# A minibinder against a DUF3291 protein

The target is a DUF3291 domain-containing protein from Actinomycetota. Its binding site combines a helical surface with neighbouring loops, where tyrosines, leucines and a histidine lie among many arginines.

Target sequence: MSRSSAEFTVCRSSRPASSPSQGSIRPVNHGPAYAGGVAELAQVNVAVPRAPLDDPVMSGFANAFDAVARLAEAAPGFVWRLDAGSGHAIVASDGGAGLVVNVSVWRDYRSLHEFVYRSAHGRALLRRREWFARTPQPSTALWWVPDGGRPGVEQALARLRYLRDHGPSPQAFSLLCRFTADGRPLGRRR

Starting binder, 64 residues: DEEILEKNKKKLRKWVEEERKEGNDPDDPEAAEFVWYLRDKYLTDDQEDVYDQLLQYGAELMAE

Structure prediction before any mutation:
């Protein structure tokens, strides 16, 4: 991985495109009076495919990816996900097979964490060990966005880089080492 | 709550050790999934502090 900045390419998956996303830009979650907004939780996950997504060894990945995306979109507390259009995976160029990038926004940590747990069987369809090389860890980063924030690939990858470079912090943290929207750590005593 | 926390820390450590013994080397999402399982099975809704501490303990185990 090693590049100080990544090139971004939207690549089609190995399966036919699904219907256009229903997730057009939505109004932010405003109460009757906006007083600094209700922050929402963004997450990025990256995975290193063993081959380009159109290689026969990746057969079946597009169907599995789409199934997991549908599970996320139906989950309580889901807000938005970065969509390449027609259900295709987003692939950042890295000089090799590429980097699969998944970005989503959730109402709160509990909603995201419950989805992670309840979707475990569906996510097993992604056949991580068959389709993906060992990804440098951490491969997942979280951060709070202002109400209506919709991070792109570049912002999301910068957050992951920040987490990798500095460890968990209010700017970028993990599913285990968490921070509130106003920057306080959770789960620590003192 | 201290007794419940310590029982579940032992379960989490045992799970991590078993995964590592099998060569699985769990990552943060997998550990978070198991902590949610512990929460779902052994904790009540009013024990969020225990759940938060289990997540932090999971982070410590991942760093070992």
């Amino acid at each position: 991985m090693s590049r100080s900045s990544a090139e971004f390419t939207v690549c089609r998956s190995s399966r036919p495109a699904s219907s256009p996303s229903q997730g057009s830009i939505r109004p932010v979650n405003h109460g009757p009076a906006y007083a600094g907004g209700v922050a929402e939780l963004a997450q990025v996950n990256v995975a290193v495919p063993r081959a380009p997504l159109d290689d026969p060894v990746m057969s079946g990945f597009a169907n599995a990816f789409d199934a997991v995306a549908r599970l996320a979109e139906a989950a309580p507390g889901f807000v938005w996900r970065l969509d390449a259009g027609s259900g295709h995976a987003i692939v950042a160029s890295d000089g090799g097979a590429g980097l699969v990038v998944n970005v989503s926004v959730w109402r709160d940590y509990r909603s995201l964490h419950e989805f992670v747990y309840r979707s475990a069987h569906g996510r097993a369809l992604l056949r991580r060990r068959e389709w993906f090389a060992r990804t440098p860890q951490p491969s997942t980063a979280l951060w709070w966005v202002p109400d209506g924030g919709r991070p792109g690939v570049e912002q999301a990858l910068a957050r992951l880089r920040y987490l990798r470079d500095h460890g968990p912090s209010p700017q970028a943290f993990s599913l285990l080492c968490r921070f509130t929207a106003d920057g306080r750590p959770l789960g620590r005593r003192r | 709550d201290e007794e419940i926390l310590e029982k579940n820390k032992k379960k989490l450590r045992k799970w991590v050790e078993e995964e590592r013994k099998e060569g699985n080397d769990p990552d943060d999402p997998e550990a978070a999934e198991f902590v949610w399982y512990l929460r779902d099975k052994y904790l009540t809704d009013d024990q969020e502090d225990v759940y938060d501490q289990l997540l932090q303990y999971g982070a410590e185990l991942m760093a070992e």

All structures and binding effects here are computed predictions, not experimental findings. Each design is compared with the baseline, the best design up to that point. Mutations are always in the binder, and residues numbered above 64 always belong to the target.

## Helices 2 and 3 and the loop before them

The first design, D28W/D49E/D52S, changes three binder aspartates. Asp28 in helix 2 rests against target Leu176, while Asp49 and Asp52 in helix 3 form salt bridges with Arg189 and Arg178. Predicted binding gets much worse, and the binder cannot be placed reliably. Losing the charge opposite Arg178 is a plausible cause, though the bulky tryptophan may contribute. The starting design remains the baseline.

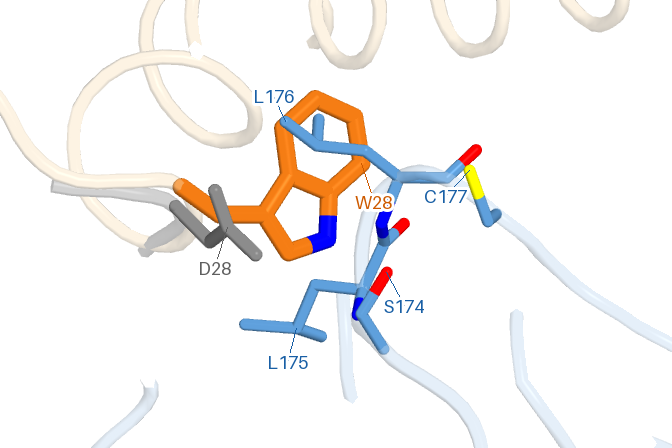
D28W overlaid on the baseline pose near target Leu175 and Leu176, with the old side chain gray, the new one orange and target residues blue. Dashes in these pictures mark polar contacts in a single prediction; the description keeps to bonds found in a majority of the models.

D25N/E48A alters loop residue Asp25, which grazes target Arg134, and Glu48 in helix 3, which pairs with Arg110. Per the model, binding moves downward, so neither mutation is kept. Asn25 makes a backbone hydrogen bond with Arg134, but Ala48 has no lasting contact. The lost salt bridge probably outweighs the gain in the loop.

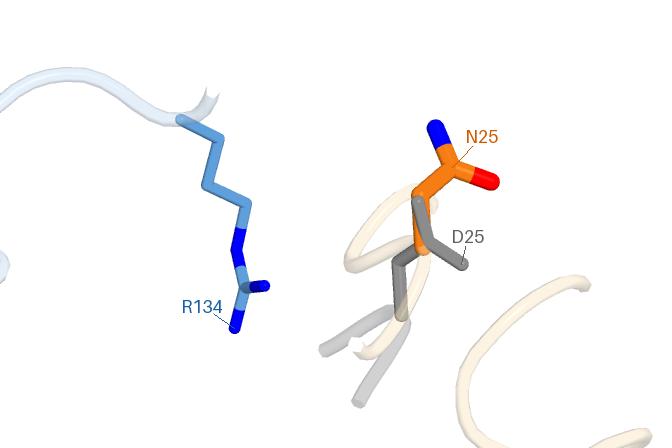
D25N beside target Arg134.

In helix 2, E33S/R39I replaces Glu33, which lies against target Tyr117, and Arg39, which sits near the like charge of Arg110. Introducing the pair sharply lowers predicted affinity and leaves no dependable pose. Any relief of charge repulsion is evidently not enough, perhaps because serine lacks the reach and charge of Glu33. The baseline stands.

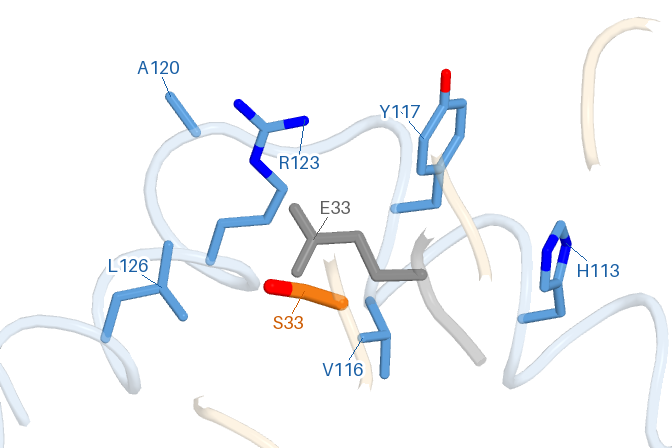
E33S near target Val116, Tyr117, Ala120 and Arg123.

D25Y/L55D changes Asp25, at the edge of target Arg134, and Leu55 in helix 3, which nestles among Tyr109, His113, Leu176 and Arg178. Modelled binding gets far worse, with no convincing placement, and the design is dropped. Burying a carboxylate in this partly hydrophobic patch is probably costly, although Tyr25 is not tested alone.

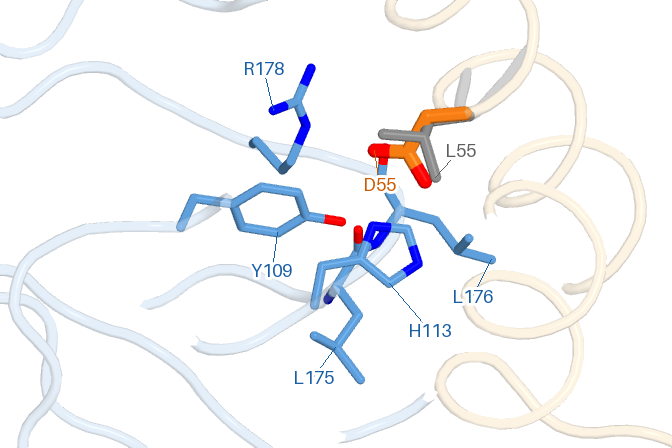
L55D overlaid on the baseline pose among target Tyr109, His113, Leu176 and Arg178.

E30A/A32E/E33L falls in helix 2. Glu30 has no steady partner, Ala32 touches target His113 and makes a backbone hydrogen bond to it, and Glu33 meets Tyr117. Computed binding moves steeply downward, the pose becomes uncertain, and the baseline is retained. A charge crowded against His113 could be responsible, as could the loss of Glu33 again.

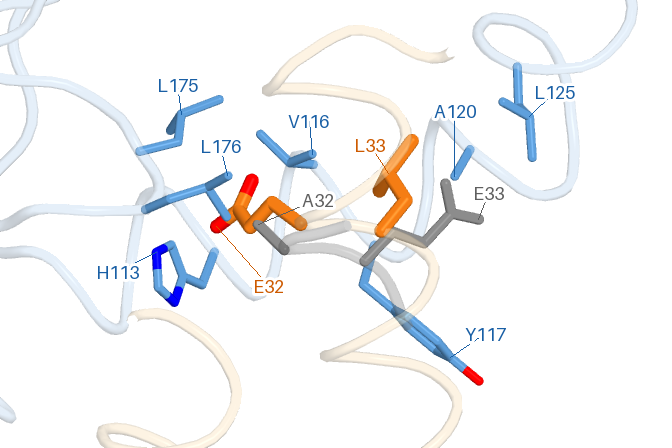
A32E and E33L near target His113, Val116, Tyr117 and Leu175.

## Around target His113 and Arg178

A32Y/Y51Q changes two binder residues that touch and hydrogen-bond to target His113: Ala32, and Tyr51 in helix 3. Introducing them leaves predicted affinity about the same, and they are not carried forward. The pose shifts, with Tyr32 hydrogen-bonding to Tyr109 and His113 and touching Leu175, while Gln51 makes no steady contact. The new ring may compensate for the one removed.

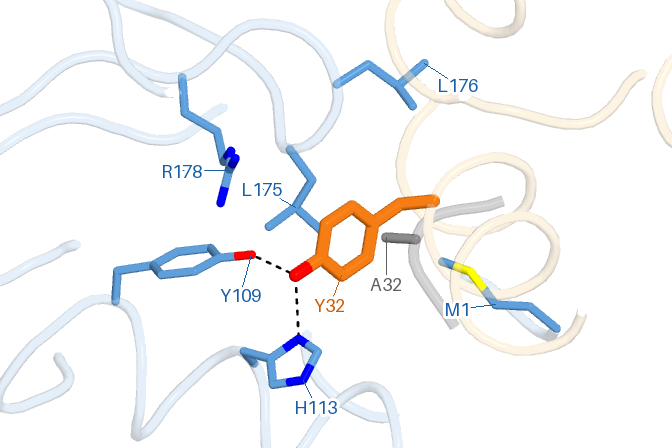
A32Y among target Tyr109, His113 and Leu175.

D49E/D52Q/M62S alters the helix 3 partners of target Arg189 and Arg178, along with Met62, which only brushes Leu176. Predicted binding gets much worse, no reliable complex emerges, and the baseline holds. As in the first design, Asp52 loses its charge, suggesting that its salt bridge matters. Both designs also contain D49E, however, so the blame cannot be assigned.

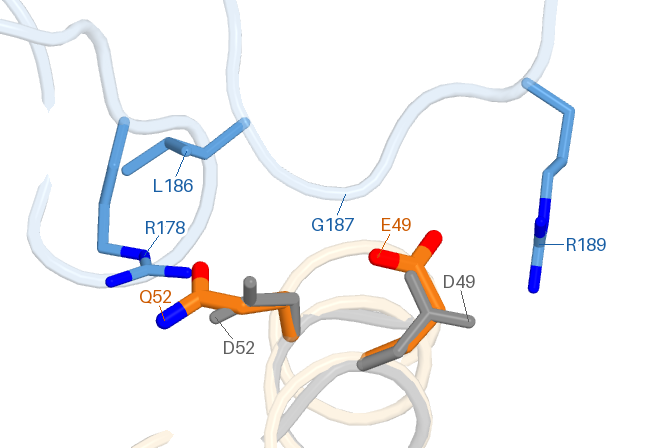
D52Q and D49E overlaid on the baseline pose near target Arg178, Leu186 and Arg189.

W36Y/L55K replaces Trp36, which lies across target His113, Glu114 and Tyr117, and Leu55, which contacts the patch around Leu176 and Arg178. Per the model, binding moves far downward, with no trustworthy pose, and the pair is discarded. Lysine is the likelier culprit, since it brings a positive charge beside Arg178, whereas tyrosine preserves an aromatic ring.

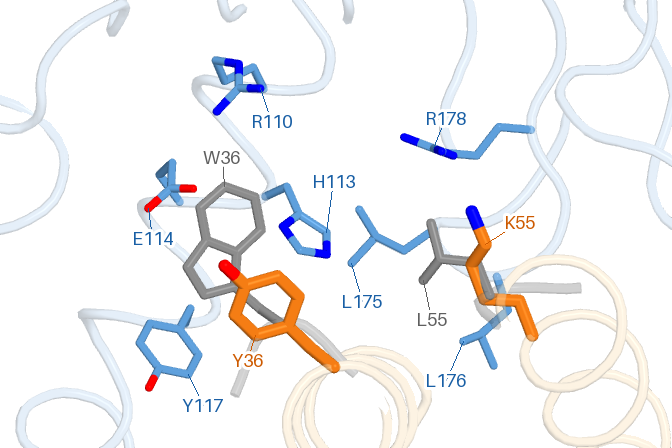
L55K and W36Y with target His113, Tyr117, Leu176 and Arg178.

## Target Leu175, Leu176 and their neighbours

P29L/Y51L changes Pro29, which touches target Leu175 from early in helix 2, and Tyr51, a hydrogen-bond partner of His113. Introducing the two leucines raises predicted affinity, and this design becomes the baseline. Leu29 reaches Val116 as well as Leu175, while Leu51 has no persistent target contact. Broader hydrophobic contact at position 29 may explain the gain, but the mutations are not separated.

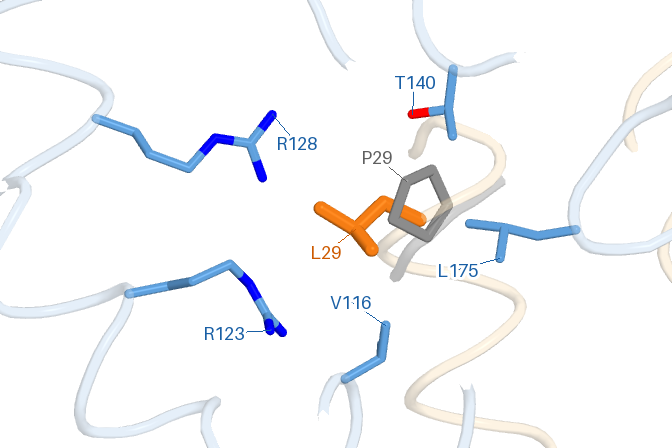
P29L near target Val116, Arg123, Arg128 and Leu175.

D28H/D40E/A59D alters Asp28 and Ala59, both against target Leu176, and Asp40, which meets Tyr117 in this baseline. Computed binding gets far worse, so the design is set aside. His28 and Asp59 still touch Leu176, and Glu40 adds a hydrogen bond to Tyr117. Binder Glu30 gains a salt bridge with Arg134, but those from Asp25 to Arg134 and Glu33 to Arg123 disappear. These losses, or the charge of Asp59 against a leucine, may account for the fall.

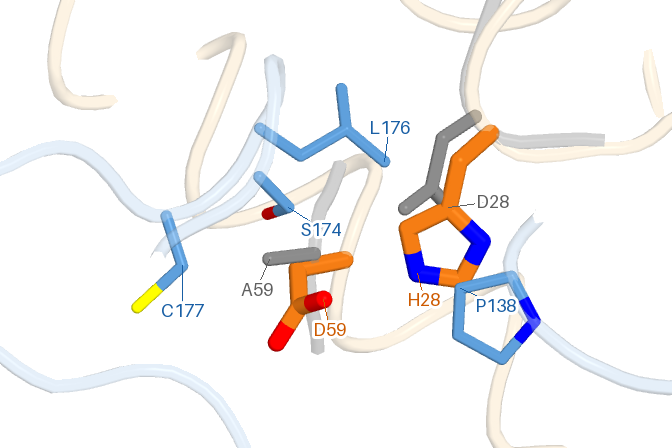
D28H and A59D around target Leu176 and Cys177.

L55T/Q56N shortens two helix 3 residues: Leu55, now touching target His113, Leu176 and Arg178, and Gln56, touching Gly187. Modelled binding moves neither up nor down to any clear degree, and the baseline stays. Thr55 retains Leu176 and Arg178, and Asn56 retains Gly187. Position 55 therefore seems to accept a smaller polar side chain if it is uncharged.

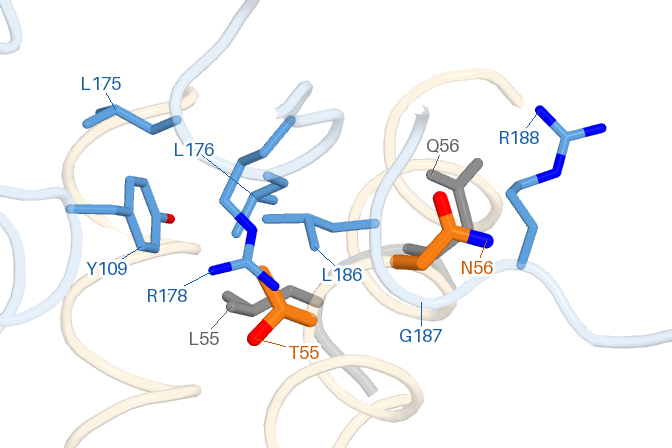
L55T and Q56N near target Leu176, Arg178 and Gly187.

L29E/E48D replaces Leu29, which contacts target Val116 and Leu175, and Glu48, the partner of Arg110. Introducing these mutations raises predicted affinity, and both enter the baseline. Glu29 still touches Leu175 and forms salt bridges with Arg123 and Arg128, while Asp48 preserves the bridge to Arg110. Glutamate plausibly suits this mixed surface by offering its methylenes to the leucine and its charge to the arginines, though E48D may share the credit.

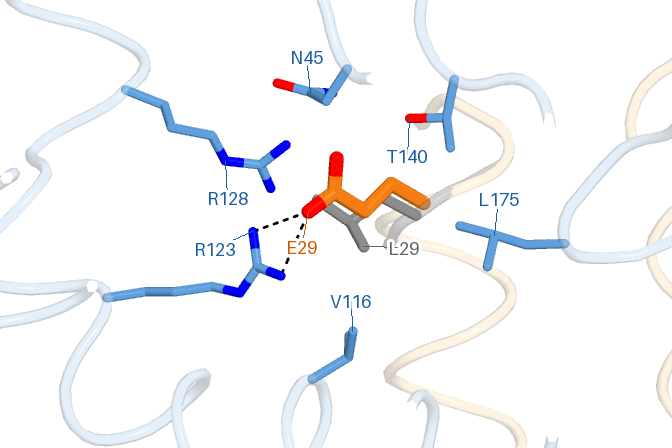
L29E among target Val116, Arg123, Arg128 and Leu175.

## The target's tyrosines and the edges of the interface

W36Y/R39K/L55N changes Trp36, which hydrogen-bonds to target His113 and also lies against Glu114 and Tyr117; Arg39, near Arg110; and Leu55, against Leu176 and Arg178. Predicted binding gets better, and all three are carried forward. Tyr36 covers the same residues without the hydrogen bond, while the backbone of binder Ala32 regains its bond to His113. Lys39 still faces a like charge. Asn55 stays against Leu176 and hydrogen-bonds to Tyr109, a possible source of the gain. That Tyr36 is tolerated here strengthens the case against Lys55 in W36Y/L55K.

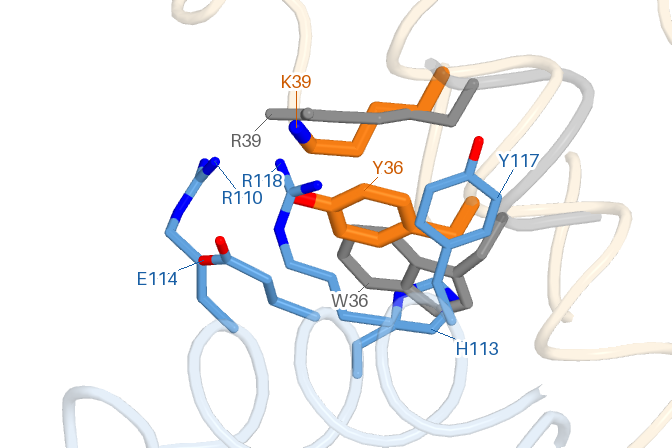
W36Y and R39K near target Arg110, His113, Glu114 and Tyr117.

K21A/G58A alters Lys21 in helix 1, which has no regular target contact, and Gly58 in helix 3, which skims Leu176. Per the model, binding stays about level, and the baseline is unchanged. Ala58 settles against Leu176, as do binder Asp28 and Ala31, while Ala21 remains unengaged. The contacts do not explain why this extra packing brings no benefit.

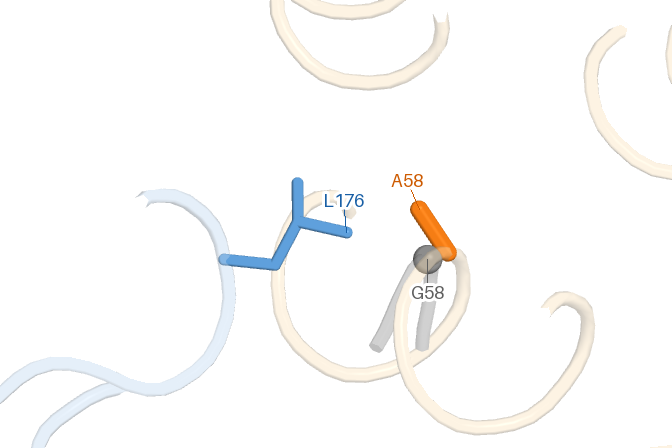
G58A beside target Leu176.

E30D/Y37Q changes Glu30, by now paired with target Arg128, and Tyr37, which leans on Tyr117. Introducing the pair greatly lowers predicted affinity, and it is not kept. Asp30 bridges to Arg128, Arg129 and Arg134, but Gln37 loses Tyr117. The links from binder Asp27 to Arg128, Glu29 to Leu175 and Ala32 to His113 also go. Added salt bridges apparently cannot make up for the aromatic contact and these other losses.

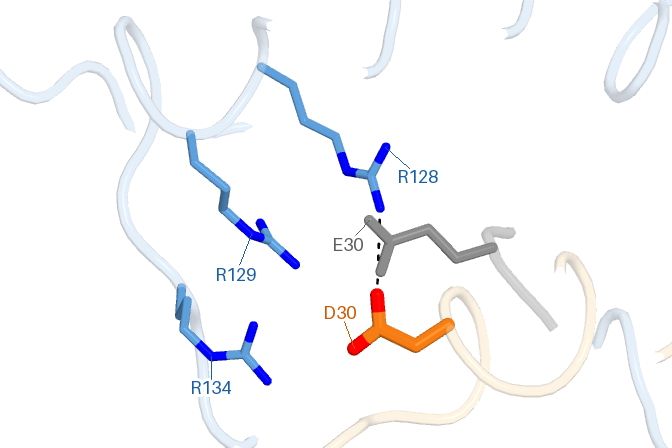
E30D with target Arg128, Arg129 and Arg134.

I4V/F34Y alters Ile4 in helix 1 and Phe34 in helix 2, neither in steady contact with the target. Computed binding stays about where it was, and the baseline is retained. Neither new side chain engages the target, which probably explains the lack of effect.

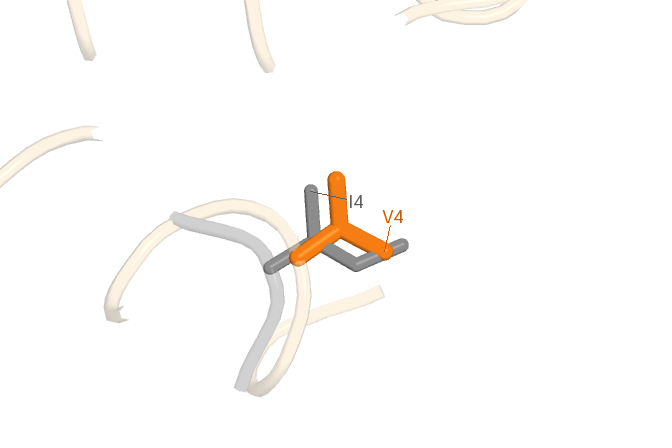
I4V, with no target residue close enough to be drawn.

## The interface as a whole

The best design comes from the W36Y/R39K/L55N step and carries P29E/W36Y/R39K/E48D/Y51L/L55N relative to the start. It is predicted to bind far better than the starting binder, and its interface is modelled with confidence.

Final sequence: DEEILEKNKKKLRKWVEEERKEGNDPDDEEAAEFVYYLKDKYLTDDQDDVLDQLNQYGAELMAE

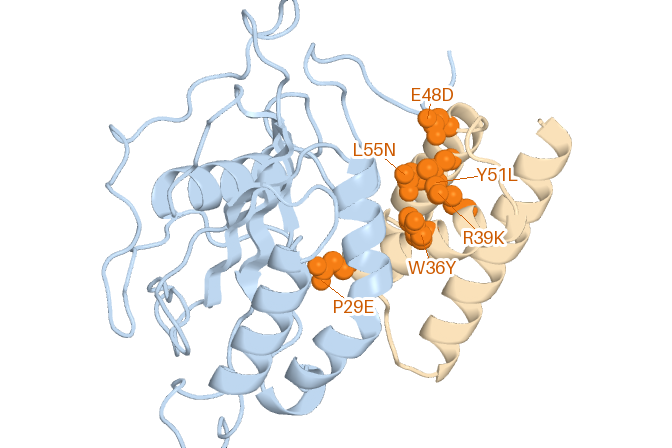
The final complex, with the target pale blue, the binder pale orange and side chains that differ from the start as orange spheres.

The predictions favor an uncharged centre surrounded by acidic residues. On binder helix 2, that means aromatic side chains at positions 36 and 37 against target Tyr117, with Tyr36 also covering His113 and Glu114 and the Ala32 backbone bonding to His113. On helix 3, it means neutral residues against Leu176: alanine at 59 and asparagine at 55, where leucine and threonine are also accommodated.

Around this centre, the favored design pairs binder Asp27 and Glu30 with target Arg128, Glu33 with Arg123, Asp48 with Arg110 and Asp52 with Arg178. Glu29 keeps its contact with Leu175, although its salt bridges do not persist in the final model.

The predictions argue against either charge at position 55, an acid at 32 or 59, removing the acids at 33, 48 or 52, and giving up the ring at 37. Every design combines mutations, so each of these preferences is an inference from changes made together.